Client: The target is a DUF1806 family protein, with this sequence: MLEPIKEQEVLELLASYEHKPVYLHVETTNGAYANHFDQRVFNAGTFLRNIQVTYTHAQLKGGNKEPYRIGLKLSNGGWVYVQGLTHFEVNEHDEFLIAGFNYEGQLAAALEISEQPFNL

The starting nanobody, numbered sequentially along the chain like the target, is: QVQLQESGGGLVQPGGSLRLSCTASESLSNFYAVGWYRQISGKERELVARIGNIYGRIDYSDSVKGRFTITRDNTKNTVYLQMNSLKRGDTAVYYCNAQRYVYDDTEDIWGQGTQVTVSS

The two are predicted to dock like this:
Amino acid sequence: MLEPIKEQEVLELLASYEHKPVYLHVETTNGAYANHFDQRVFNAGTFLRNIQVTYTHAQLKGGNKEPYRIGLKLSNGGWVYVQGLTHFEVNEHDEFLIAGFNYEGQLAAALEISEQPFNL
Amino acid sequence: QVQLQESGGGLVQPGGSLRLSCTASESLSNFYAVGWYRQISGKERELVARIGNIYGRIDYSDSVKGRFTITRDNTKNTVYLQMNSLKRGDTAVYYCNAQRYVYDDTEDIWGQGTQVTVSS
Repeated sequence: MLEPIKEQEVLELLASYEHKPVYLHVETTNGAYANHFDQRVFNAGTFLRNIQVTYTHAQLKGGNKEPYRIGLKLSNGGWVYVQGLTHFEVNEHDEFLIAGFNYEGQLAAALEISEQPFNL
Repeated sequence: QVQLQESGGGLVQPGGSLRLSCTASESLSNFYAVGWYRQISGKERELVARIGNIYGRIDYSDSVKGRFTITRDNTKNTVYLQMNSLKRGDTAVYYCNAQRYVYDDTEDIWGQGTQVTVSS
């Protein structure tokens, strides 16, 4: 069950995946919701699934009544950043799921990490 | 200011064993991860073993898997590294490390280091 982000728990989980190949799911859907209420905001999103990376460092920023931001520094020198994160869980398949919900409870962002490929 | 005190280093023959200890000046529950790094002369400091606080996830470097074991005793605020089947290539200064989240940032705390020398 998804629960509000607890910084030390999330940081422990992020650290446990460092320096090994992992699969990511990264999704943002903020544009679809915003476009529905304001025509000047286009529906835009990003979807990455089963992208295999190795990261060497993870950052957790935000909180204190604001959503969190997670940054993963990739071994190839690149970065993955996801913001708007509010909740997390480790599910029964040992997948680390981090999600952001907007104020109406709709999923707006996701960062998911697993040592095994996600189901398609 | 958090202090980490290492002990148990020394001179040992190839194939021998040593047990390192690291005692923290405050509760290990204040850190999301604790572990050991080493610096082999002429090289960068590298992870040896790390154990998570809440989920108990353990990470070993590939070079020590199967030979080294990390454990902790929360009642003594102490982390142990049991090093078996030691090789000349394990000669290094071993540093205790603790990681915590303070405000909106992560902090690494280091011990002074203890020398391990594997030589006949």

Consultant: All structures and binding outcomes here are computed predictions, with no measurements behind them.

Client: Binder G52 grazes target E12, D104's backbone hydrogen-bonds to target K61, and T106 rests on target L11. How does the G52R, D104H, T106E variant stack up against the starting design?

Consultant: Far behind it in predicted binding, with no reliable pose. Arginine may not fit where glycine sits, and glutamate may suit leucine poorly, but their effects can't be separated. The start remains the incumbent.

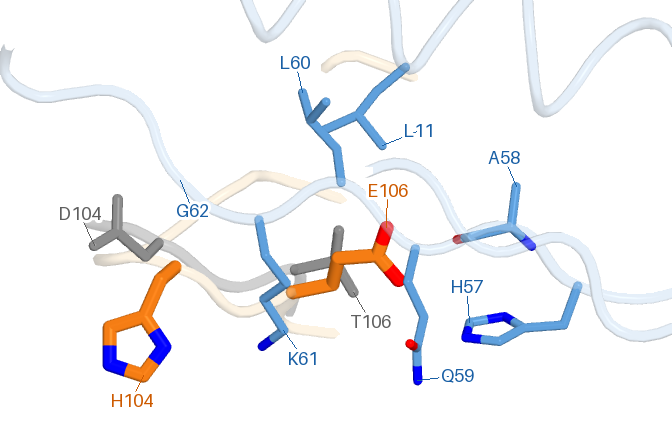
D104H and T106E are overlaid on the earlier pose near target L11 and K61, with old side chains gray, new ones orange and target residues blue. Each close-up shows one of several predicted models, with close polar atoms joined by dashes; some don't hold up in repeat predictions, and the text doesn't count them.

Client: In CDR1, Y32 lies against target Q8, L11 and E12. I need a binder at least as good as the incumbent. Does Y32K clear that bar?

Consultant: No, it is predicted to fall far short, and no convincing complex forms. Since this substitution comes alone, the likely lesson is that lysine can't replace a broad ring against this helix, even with an acid nearby.

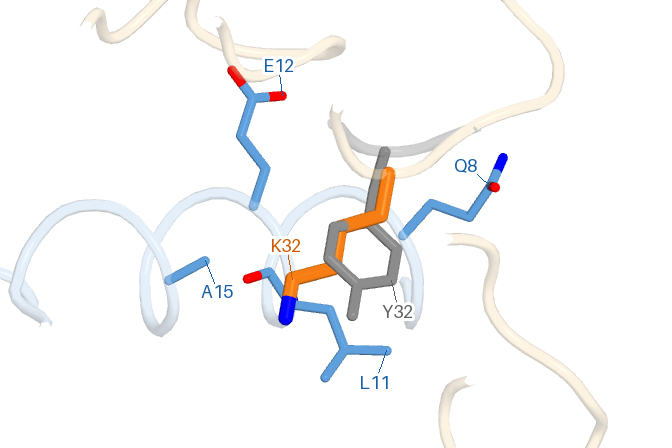
Y32K is overlaid on the earlier pose beside target Q8, L11 and E12.

Client: In CDR3, D105 forms a salt bridge with target K61. What does D105E do to recognition?

Consultant: Predicted recognition improves, making this the incumbent. E105 keeps the bridge, binder Y32 trades target Q8 for A15, and framework Y37 gains packing and a hydrogen bond with target H19. The longer acid may let the binder settle differently.

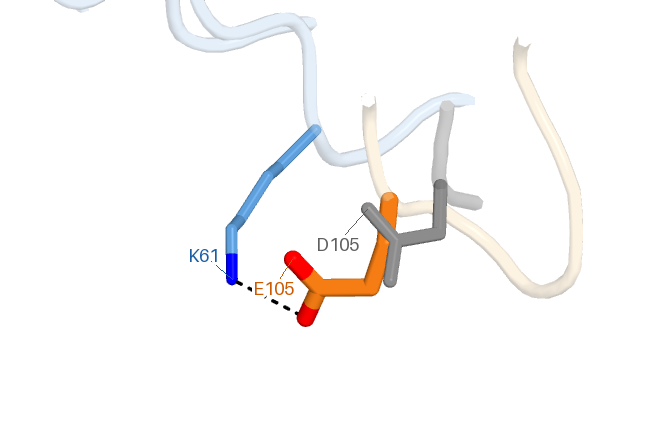
D105E is shown with target K61.

Client: Binder Y32 now covers target L11, E12 and A15; I54 meets target E9 and E12; Y101 contacts target E7, L11 and L60. Will the target be bound less tightly after Y32L, I54K and Y101H?

Consultant: Yes, less tightly, by prediction. The pose shifts, and K54 gains a salt bridge to target E9, but L32 reaches only target Q8 and L11, and H101 only L11. Framework contacts with target H19 disappear. Lost packing from the two tyrosines plausibly outweighs the new charge pair.

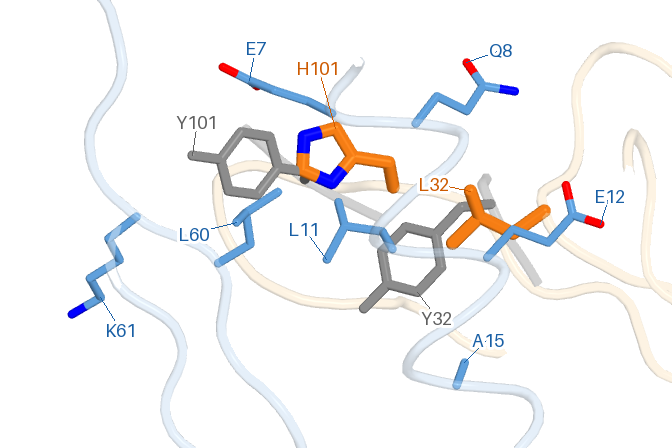
Y101H and Y32L appear near target E7, Q8, L11 and L60.

Client: In CDR2, Y55 contacts target E9, E12 and L13; R57 touches target L13 and S16 and pairs with D94; D59 pairs with target K20. How does the Y55K, R57G, D59N variant compare with the incumbent?

Consultant: It is predicted to be far behind, without a dependable pose. Removing a ring and two salt bridges together probably strips this loop of too much support.

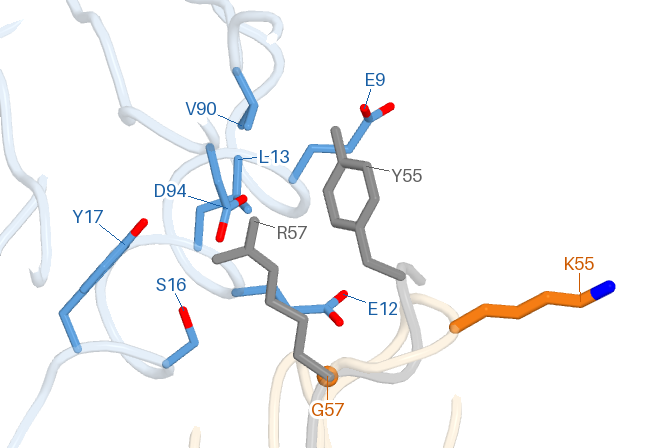
Y55K and R57G are superimposed on the earlier pose near target E9, L13 and D94.

Client: Binder R50 pairs with target E18 and hydrogen-bonds to A15's backbone, while binder N53's backbone bonds to target E12. Does R50I with N53F at least match the incumbent?

Consultant: No, it falls far short in the predictions, which can't place it confidently. Isoleucine can't supply arginine's polar bonds, and phenylalanine may crowd the loop; either could be responsible.

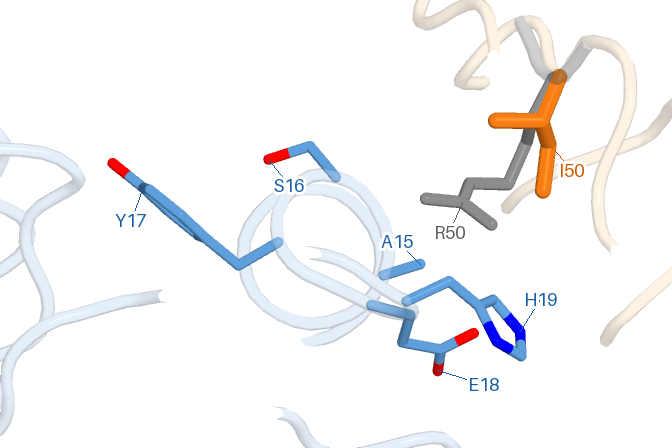
R50I is overlaid on the earlier pose near target A15 and E18.

Client: Binder R57 bridges to target D94, Y101 lies against target E7, L11 and L60, and E105 bridges to target K61. How do R57H, Y101L and E105Y affect recognition?

Consultant: Modelled recognition suffers badly, and the binding position becomes uncertain. Giving up two charge pairs and an aromatic contact probably weakens CDR2 and CDR3 together.

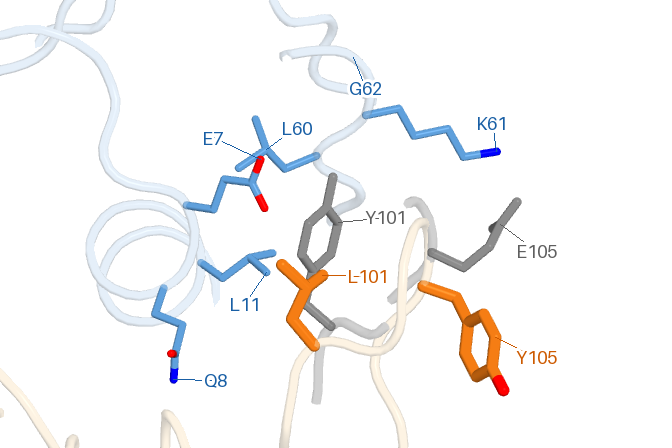
Y101L and E105Y are shown with target E7, L11, L60 and K61.

Client: Binder Y32 covers target L11, E12 and A15, A33 skims target A15, and Y55 meets target E9, E12 and L13. Will binding be looser after Y32K, A33V and Y55N?

Consultant: Yes, it is expected to be much looser, with no trustworthy pose. Y32K is already very damaging alone, so this says little about the other two substitutions.

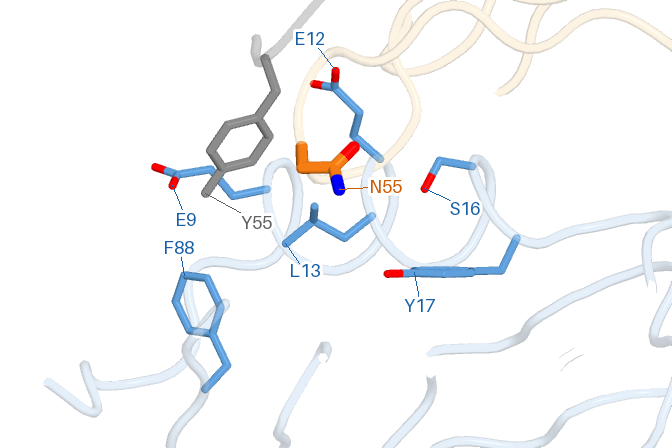
Y55N is superimposed on the earlier pose beside target E9, E12 and L13.

Client: Binder R50 and R57 pair with target E18 and D94, respectively. Where does the R50E, R57Q variant stand against the incumbent?

Consultant: Far behind in computed binding, and no clear docking position emerges. Glutamate would face another acid, and neutral glutamine can't form a salt bridge, so lost charge complementarity is a reasonable explanation.

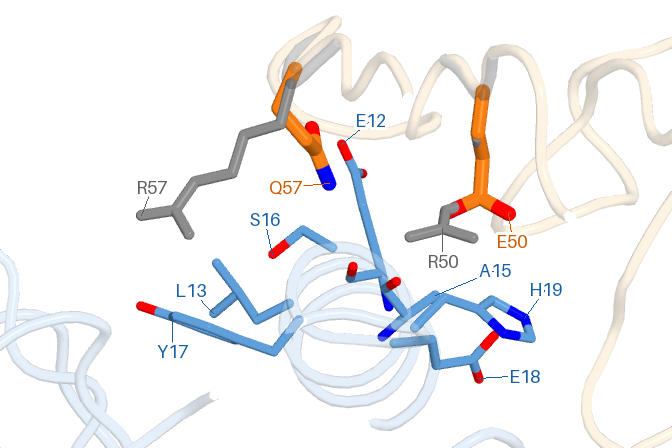
R57Q and R50E are overlaid on the earlier pose near target S16 and E18.

Client: Binder A33 only brushes target A15, as Q99 in CDR3 does target A15 and E18. Is A33Q with Q99R at least as good as the incumbent?

Consultant: Yes, it is predicted to surpass it by far, and both substitutions carry forward. R99 forms a salt bridge with target E18, while Q33 just grazes target A15 and S16. Binder R50 gains a hydrogen bond to target S16's backbone, and binder D104's backbone gains one to target K61. Against that, the target H19 contacts go, and R50 nears the like-charged target K20. The new bridge is the likeliest benefit, though no variant isolates it.

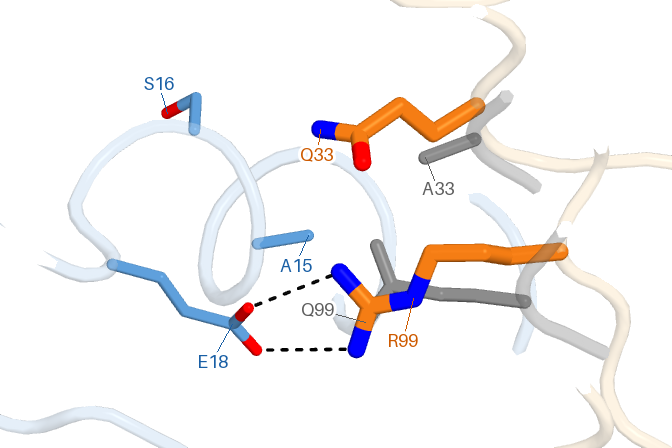
Q99R and A33Q appear with target A15, S16 and E18.

Client: Binder N30 skims target Q8, I54 rests on target E9 and bonds through its backbone to E12, and E105 pairs with target K61. What is the effect of N30D, I54T and E105D on recognition?

Consultant: Predicted recognition improves, and this becomes the incumbent. All three positions keep their contacts, and binder Y101 loses a hydrogen bond to target L60's backbone, so the contacts don't explain the gain. Position 105 returns to aspartate; either acid can make that bridge.

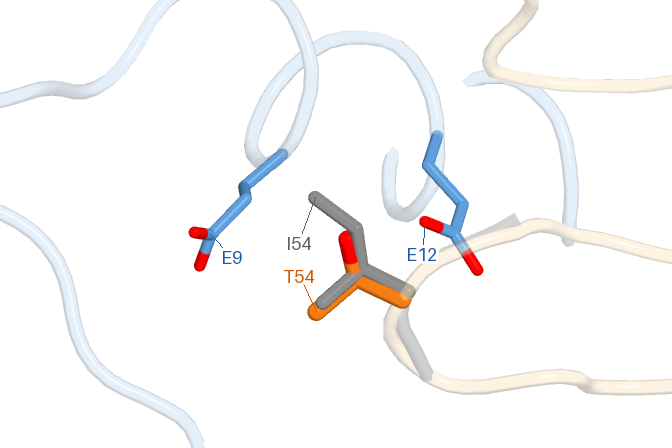
I54T is shown beside target E9 and E12.

Client: Binder R57 hydrogen-bonds to target S16 and Y17 and bridges to D94. Will the target be held less tightly after R57P?

Consultant: Yes, far less tightly in the prediction, with no credible pose. Proline offers neither charge nor hydrogen-bond donors and may also distort CDR2, so the cost could come from lost contacts, loop shape or both.

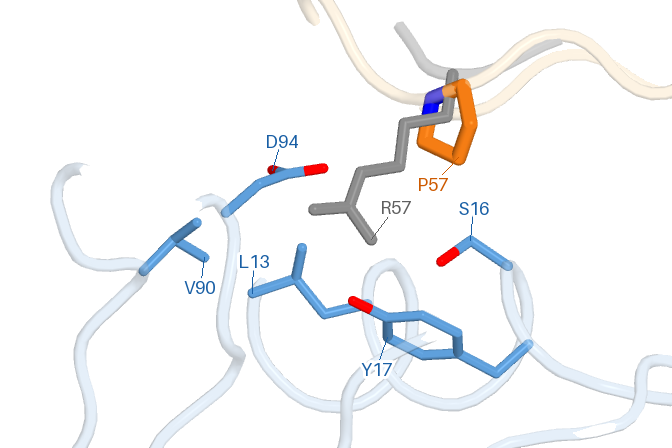
R57P is overlaid on the earlier pose near target S16, Y17 and D94.

Client: Binder N53's backbone bonds to target E12, R100 has no lasting target contact, and T106 rests on target L11. How does the N53T, R100P, T106D variant stack up?

Consultant: Far behind the incumbent, by prediction. T53 keeps the backbone bond and T54 adds a hydrogen bond to target E12. D106 leaves target L11 to bond with target H57, and binder D104 loses its hold on target K61 and G62. That suggests a disturbed CDR3, perhaps from the proline, the aspartate or both.

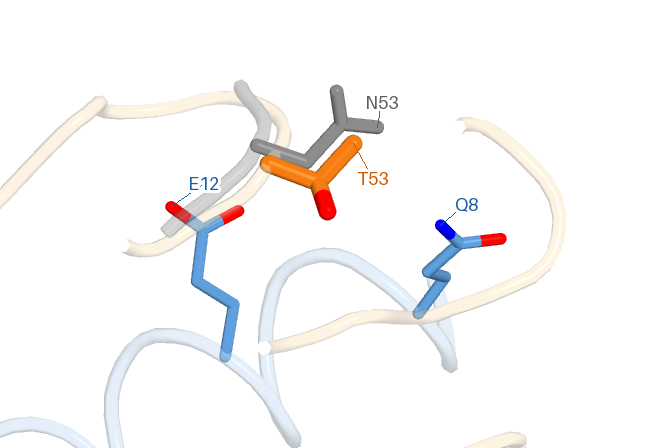
N53T appears with target Q8 and E12.

Client: Binder G52 grazes target E12, the backbones of N53 and T54 bond to it, and T54 also touches target E9. Does the G52K, N53A, T54K variant reach the incumbent's standard?

Consultant: No, its predicted binding falls far short, leaving no reliable placement. An earlier variant with K54 still docks, whereas neither variant enlarging G52 does so confidently. Crowding at 52 is therefore plausible, though not tested alone.

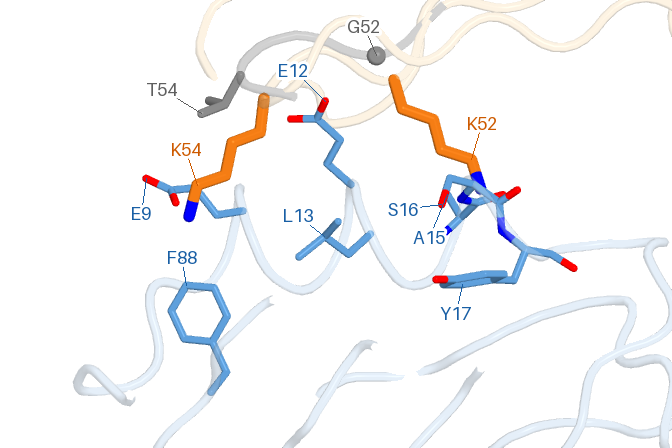
T54K and G52K are superimposed on the earlier pose near target E9 and E12.

Client: Binder Q33 brushes target A15 and S16, Y101 lies on target E7 and L11, and T106 shares that leucine. How does recognition change with Q33R, Y101K and T106D?

Consultant: It suffers in the model. R33 meets target A15 and pairs with E18, and K101 keeps target L11 and bonds to L60's backbone, but D106 only grazes target H57 and A58. Poorer packing around target L11 may outweigh the added polar bonds.

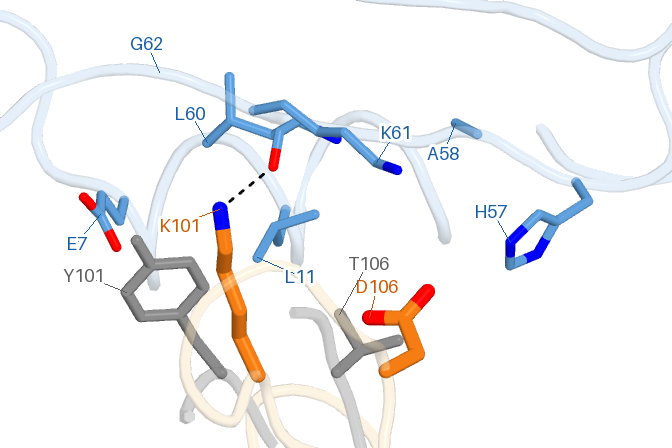
Y101K and T106D are shown near target E7, L11, H57 and L60.

Client: Binder R99 pairs with target E18, Y101 covers target E7 and L11, and D104 holds target K61 and G62. Will binding be less tight after R99K, Y101W and D104Y?

Consultant: Yes, it is predicted to be less tight. W101 keeps target E7 and L11 and adds L60 and Q8, but K99 has no stable contact, Y104 moves to target G63 and N64, and binder Y32 loses target A15. Losing the salt bridge and D104's hydrogen bonds probably costs more than the larger ring adds.

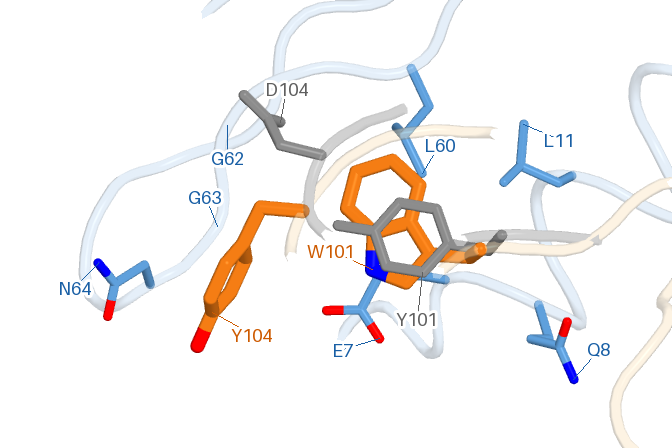
Y101W and D104Y appear with target L11, L60, G63 and N64.

Client: Which design comes out best overall?

Consultant: The incumbent carrying N30D, A33Q, I54T and Q99R. It has a confidently modelled interface and is predicted to bind far better than the start: QVQLQESGGGLVQPGGSLRLSCTASESLSDFYQVGWYRQISGKERELVARIGNTYGRIDYSDSVKGRFTITRDNTKNTVYLQMNSLKRGDTAVYYCNARRYVYDDTEDIWGQGTQVTVSS

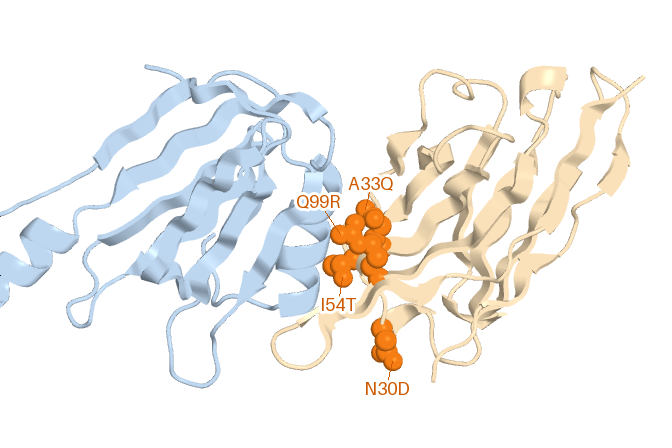
The whole final complex shows the target in pale blue, the binder in pale orange and the side chains differing from the start as orange spheres.

Client: What does this target want from a binder?

Consultant: The predictions favor broad packing along the target helix from E7 to Y17, supplied by binder tyrosines 32, 55 and 101, with threonine 106 against target L11. They also favor a CDR2 whose backbone, from 53 to 56, hydrogen-bonds to target E12, probably helped by glycine at 52.

Around that core, they favor matched charges: binder R57 for target D94, R99 for target E18, D59 for target K20 and either acid at 105 for target K61. Binder R50 and D104 add hydrogen bonds to the target's backbone.

The clearest things to avoid are lysine at 32 and proline at 57, each predicted to be very damaging alone. Bulk at 52, an acid at 106, proline at 100 and replacements for R50, Y55 or Y101 also look unfavorable, though that evidence comes only from combined substitutions. In these predictions, an extra salt bridge doesn't appear to repay thinner packing around target L11.